Minibinder variants against a SnoaL-like polyketide cyclase

The target is a SnoaL-like polyketide cyclase from Actinomycetes.

Target sequence: MIKDVVKRFYDEVLNVGDLDVADEIVGPEFAPRGGSVRGPEALKQTARYLRNAIPDLRFDIEDLIAEGDRVAIRWTLRGTHEGDFFGFPATGRPLEVRACVVFRLEDGKVAEIWPVIDSSSLPRAA

Starting binder, the first reference: MSTLRRILEAILRGDPERMEEILREHPHLEPYAMRFYVLLNFMGASERFLYGMLERFEAEDAAAQ

Co-folded model of the target and the binder:
Amino acid sequence: MIKDVVKRFYDEVLNVGDLDVADEIVGPEFAPRGGSVRGPEALKQTARYLRNAIPDLRFDIEDLIAEGDRVAIRWTLRGTHEGDFFGFPATGRPLEVRACVVFRLEDGKVAEIWPVIDSSSLPRAA
Amino acid sequence: MSTLRRILEAILRGDPERMEEILREHPHLEPYAMRFYVLLNFMGASERFLYGMLERFEAEDAAAQ
């Protein structure tokens, strides 16, 4: 089921750090804009970055809807804002960043994503 | 035009060769490039938001010098 692929993207690769799962679930044509890597490595690189920046990060799935070759997910990213989070000063308070993402799957693997962040959920600039 | 601005604009254009060229000359900026890349492509930050972050990152880089 294509919902399961998207669940693994967050639960296994990002939340747990099982980077080898990216090889199973991300297609070779996945090519986020401006990056020099394609396919599963693009997700692995991002997962390494996010997990290092927020070691206790957790994406919680709020909604997950599939139709055709598309999956829409609404998530909340949680973690401790005690270190660097994209350069925002640490507050010692929990992070609660929200976004919606549309995924397009091809041959049962992630081919494209279109994220939209709830910018009001980002830490305020000092 | 600051070097960080050039990095952001290369990412927005989808020009990884240009970004790699800049980072070879300025390797200390790689963490900032990664922030822009992840914010844009995995978090869904708008271009307007990223230009707002550029000023913050420039200040952070200057303070680290």

All structures and effects here are computed predictions, and none has been confirmed by experiment.

Following L39V, in the binder's third helix, the complex is predicted to be less stable. Binder Leu39 rests against target Phe86, but the valine variant cannot be placed reliably, so there are no new contacts to explain the loss. The reference stays.

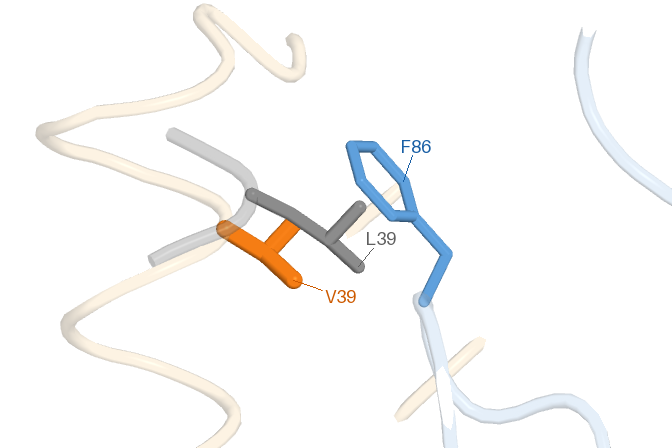
L39V beside target Phe86, with the old side chain gray, the new one orange and the target blue. Here and below, any dashes link polar atoms that lie close in one sampled model; the text counts only contacts that most of the models share.

Y37I changes the same helix, and predicted affinity holds steady. Binder Tyr37 lies along the target loop at Pro32, Gly34 and Gly35, whereas isoleucine touches only Gly35. Target Arg33 gains a backbone hydrogen bond from binder Leu12 and a salt bridge from binder Glu47, which may compensate. The reference is unchanged.

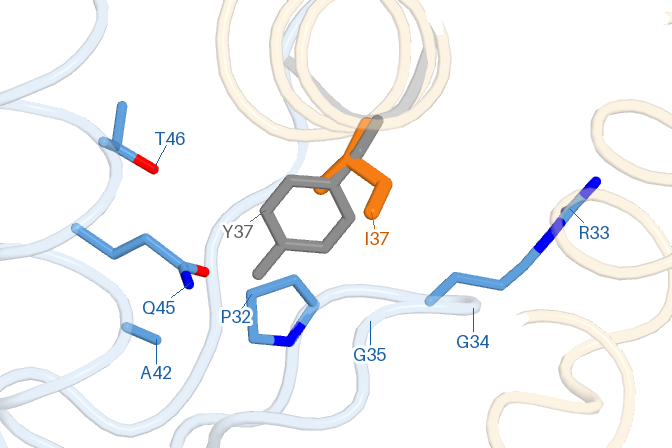
Y37I with target Pro32, Arg33, Gly34 and Gly35.

With L39F, the reference is expected to be matched as a binder. The ring keeps target Phe86 and also reaches Ile117 and Leu122, while binder Met53 loses target Phe88. The extra hydrophobic bulk seems to bring no net benefit and is not kept.

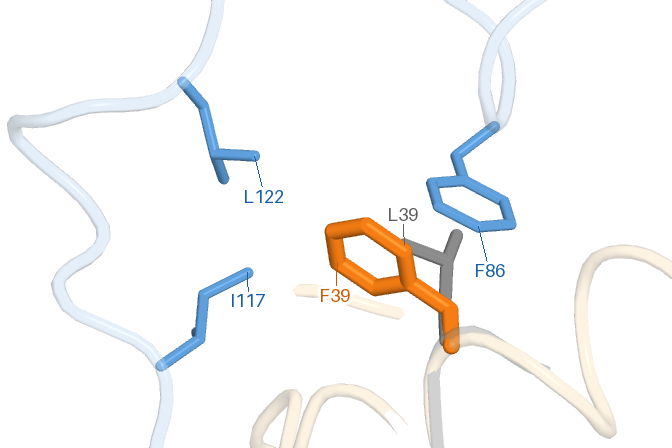
L39F with target Phe86, Ile117 and Leu122.

L39A helps modelled binding and becomes the reference. Alanine still touches target Phe86. Binder Arg35 shifts from that ring to lie against target Tyr49 and Asp84, and binder Tyr37 gains a hydrogen bond to the backbone of target Val37. A small side chain may let the helix settle differently, and alanine favors helices, whereas the branching next to valine's backbone suits them less.

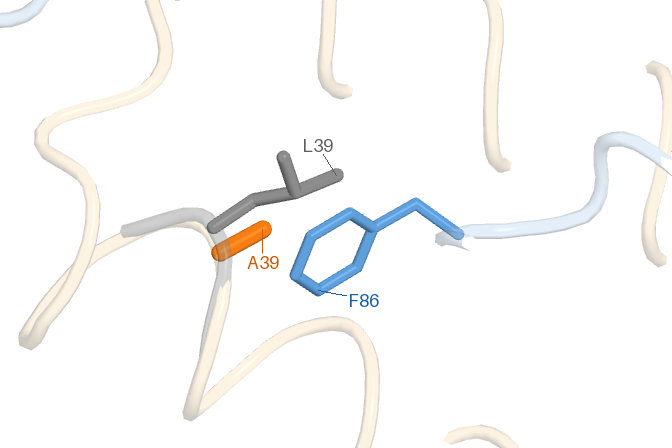
L39A beside target Phe86.

After R35Q, also in the third helix, the computed complex is less stable. Glutamine hydrogen bonds to target Tyr49 but gives up arginine's salt bridge to target Asp84. A neutral polar contact apparently cannot replace the charge pair, so Arg35 stays.

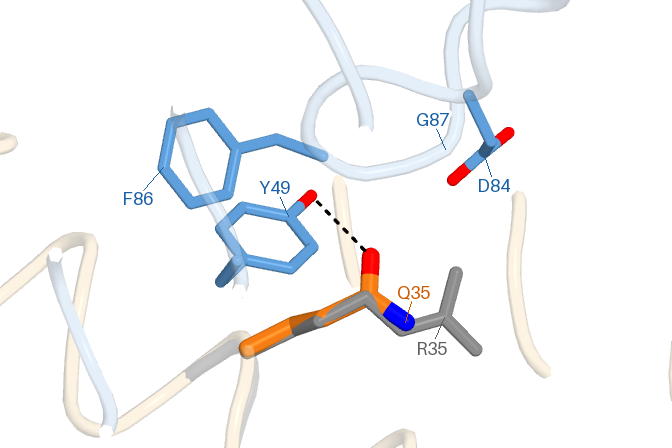
R35Q with target Tyr49, Asp84 and Phe86.

A39S adds a hydroxyl to the binder, and predicted affinity falls sharply. Serine still meets target Phe86, but binder Val38 loses that ring and binder Phe42 loses target Ala42. A polar group is probably costly to bury here, and serine is also a poorer helix former. Ala39 stays.

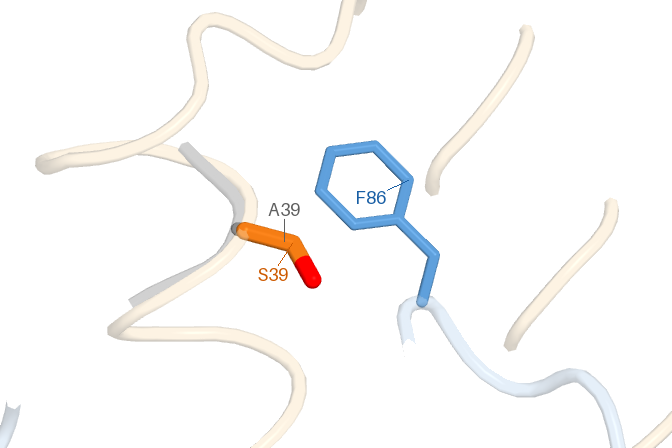
A39S beside target Phe86.

If V38I/R56L is made, the variant is expected to match the reference. Binder Ile38 adds target Gln45 to valine's contacts with Thr46, Tyr49 and Phe86. In the fourth helix, Leu56 remains against target Gly87 and Phe88 but lacks arginine's hydrogen bond to the Phe86 backbone. A gain and a loss may cancel, though neither is isolated, and the pair is not kept.

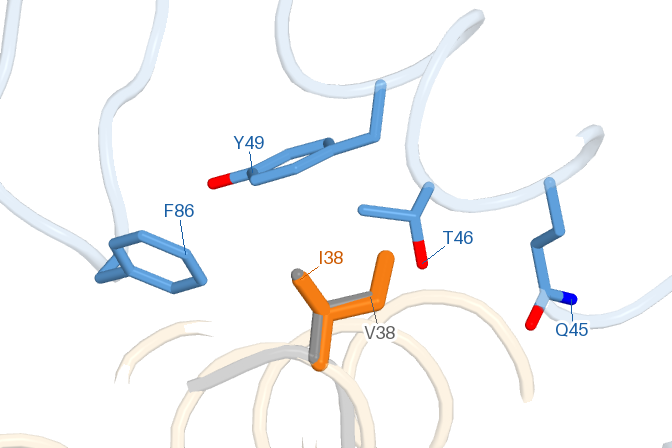
V38I with target Gln45, Thr46, Tyr49 and Phe86.

F42H, in the third helix, hurts predicted binding. Binder Phe42 fills a largely hydrophobic pocket of target Phe9, Phe30, Pro32, Ala42, Leu43, Thr46 and Ile113. Histidine hydrogen bonds to Thr46 but loses Phe9, Pro32 and Ala42, suggesting that the pocket prefers the larger, nonpolar ring. Phe42 stays.

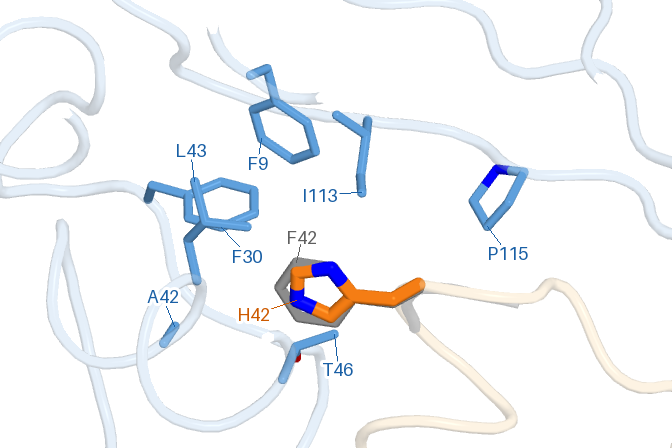
F42H among target Phe9, Phe30, Leu43, Thr46 and Ile113.

Following F49M/F57S, both in the fourth helix, the modelled complex is less stable. Binder Phe49 touches target Phe86, Phe88 and Leu122, while methionine turns to Ile117 and Ser119. Binder Phe57 covers target Phe86 and Gly87, while serine makes no lasting contact. Thinner aromatic packing on this loop is a plausible cause, but the two effects cannot be separated. The reference stands.

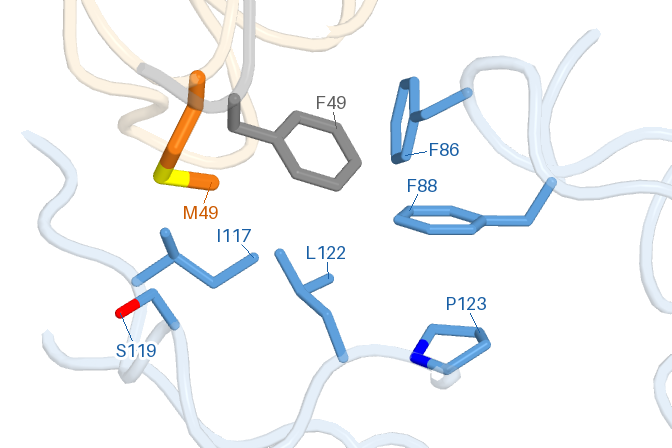
F49M with target Phe86, Phe88, Ile117, Ser119 and Leu122.

Y37I is now made in the Ala39 reference, and predicted affinity rises sharply. Isoleucine again touches only target Gly35, giving up Pro32, Gly34 and the hydrogen bond to Val37, while binder Pro16 gains target Gly34 and Ser36. The smaller residue may let the second helix approach this loop, although the contacts hardly explain so large a gain. The same mutation was neutral alongside Leu39, so its value depends on the background. This variant becomes the reference.

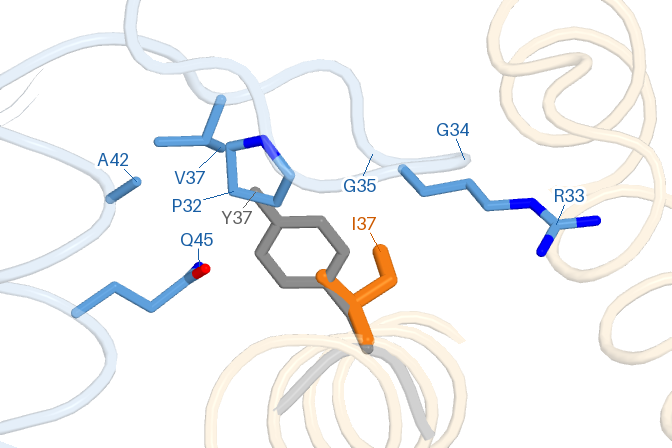
Y37I with target Pro32, Gly34, Gly35 and Val37.

With M34I/F49A, the reference is expected to remain the far better binder. In the third helix, Ile34 keeps methionine's contact with target Gln45 but loses Tyr49. Binder Ala49 no longer reaches target Phe86, Phe88 or Leu122. Both mutations remove hydrophobic packing, and either or both could be responsible.

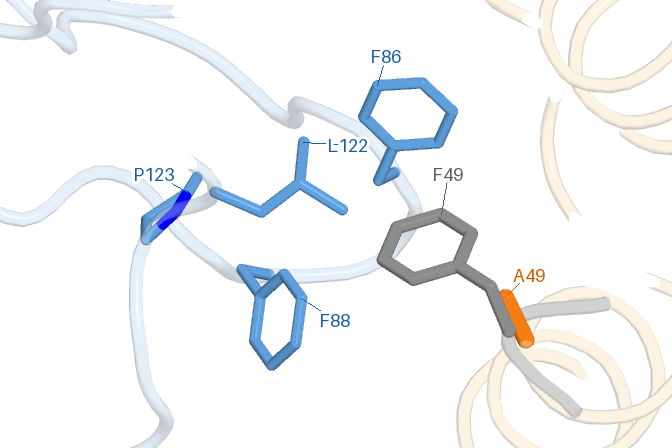
F49A with target Phe86, Phe88 and Leu122.

P16A/V38I helps computed binding and is carried forward. In the second helix, Ala16 touches target Gly34 and Gly35, where proline touched Gly34 and Ser36. Binder Ile38 keeps target Thr46 and Phe86 and adds Tyr49. Alanine may suit the close approach to the glycines, and isoleucine may fill more space between the aromatic rings, but the credit belongs to the pair.

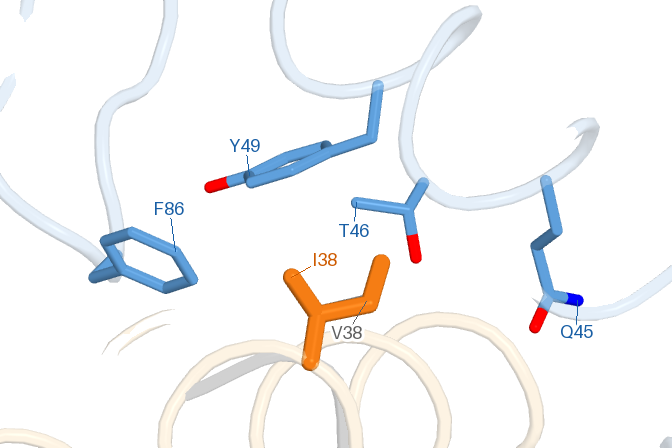
V38I among target Gln45, Thr46, Tyr49 and Phe86.

After L40D, in the third helix, the complex is predicted to be less stable. Binder Leu40 lies against target Arg33, and aspartate forms a salt bridge with it instead. Meanwhile binder Asn41 loses its packing against Arg33, and binder Ile11 and Ala16 lose target Gly34 and Gly35, respectively. The charge pair probably fails to repay the lost packing and the cost of shedding water. Leu40 stays.

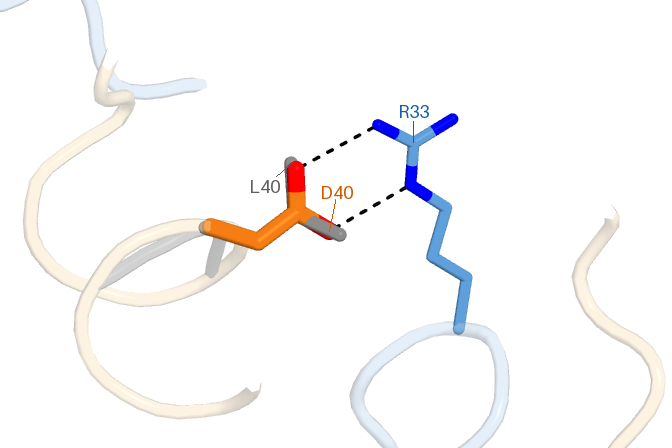
L40D beside target Arg33.

F49D puts a charge into the fourth helix, and modelled affinity holds steady. Aspartate trades the contacts with target Phe86, Phe88 and Leu122 for a hydrogen bond to Ser119. Binder Met43 gains target Leu50 and Trp75, plus a backbone hydrogen bond with Ile117, which may compensate. Losing the Phe49 ring therefore need not be costly, a reason not to blame it alone for the earlier double mutants. The reference is unchanged.

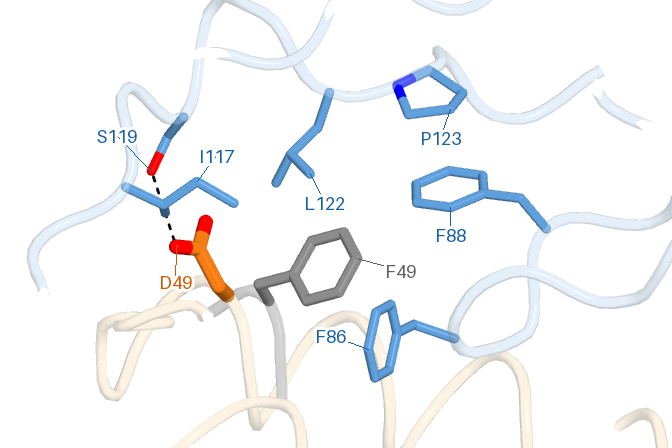
F49D with target Phe86, Phe88, Ser119 and Leu122.

If E20N/E60G is made, the reference is predicted to remain the better binder. In the second helix, Asn20 keeps glutamate's hydrogen bond to target Ser36 but no longer packs against it. In the fourth, Gly60 removes a negative charge near target Asp84, which ought to be favorable. Lost packing or glycine's tendency to loosen a helix may outweigh that relief.

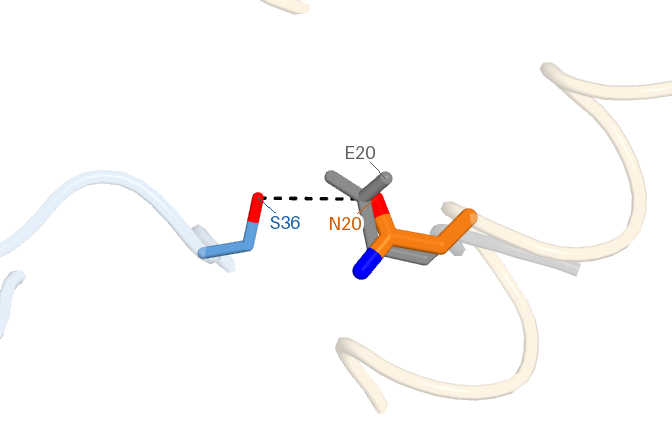
E20N beside target Ser36.

R35Y greatly hurts predicted binding and is not kept. Tyrosine lies against target Phe86, abandoning arginine's contact with Tyr49 and its salt bridge to Asp84. Both replacements tried at this position lose that bridge and do worse, which suggests that the positive charge matters.

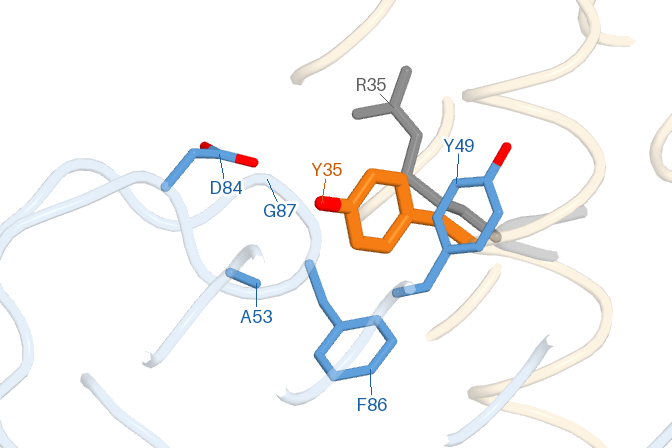
R35Y with target Tyr49, Asp84 and Phe86.

The best design overall is P16A/Y37I/V38I/L39A, which is predicted to bind far better than the start and has a confidently modelled interface.

Final sequence: MSTLRRILEAILRGDAERMEEILREHPHLEPYAMRFIIALNFMGASERFLYGMLERFEAEDAAAQ

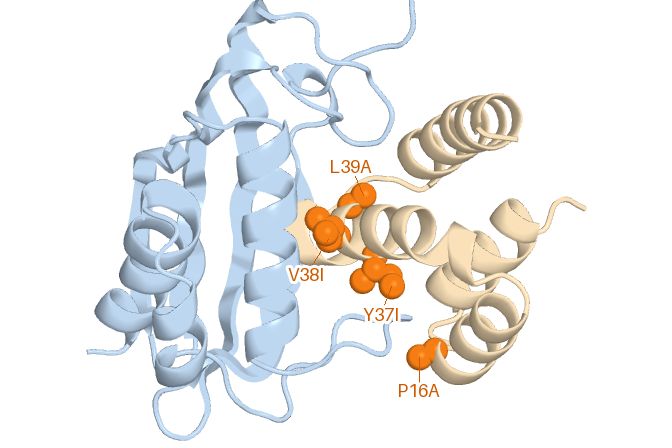
The final complex, with the target pale blue, the binder pale orange and the side chains that differ from the start as orange spheres.

The predictions favor a binder whose third helix carries a mostly hydrophobic interface. Phe42 fills the pocket around target Phe9, Phe30 and Ile113, Arg35 pairs with target Asp84, and Leu40 lies against target Arg33. Binder position 39 does best as alanine beside target Phe86, and with that alanine present, isoleucine is much preferred to tyrosine at 37. Ala16 and Ile38 are favored together.

Support for keeping binder Met34, Phe57, Glu20 and Glu60 comes only from double mutants, while position 49 accepts either phenylalanine or aspartate. The predictions argue against glutamine or tyrosine at 35, serine or valine at 39, aspartate at 40 and histidine at 42. In particular, they disfavor giving up the packing at 40 or 42 for a new salt bridge or hydrogen bond.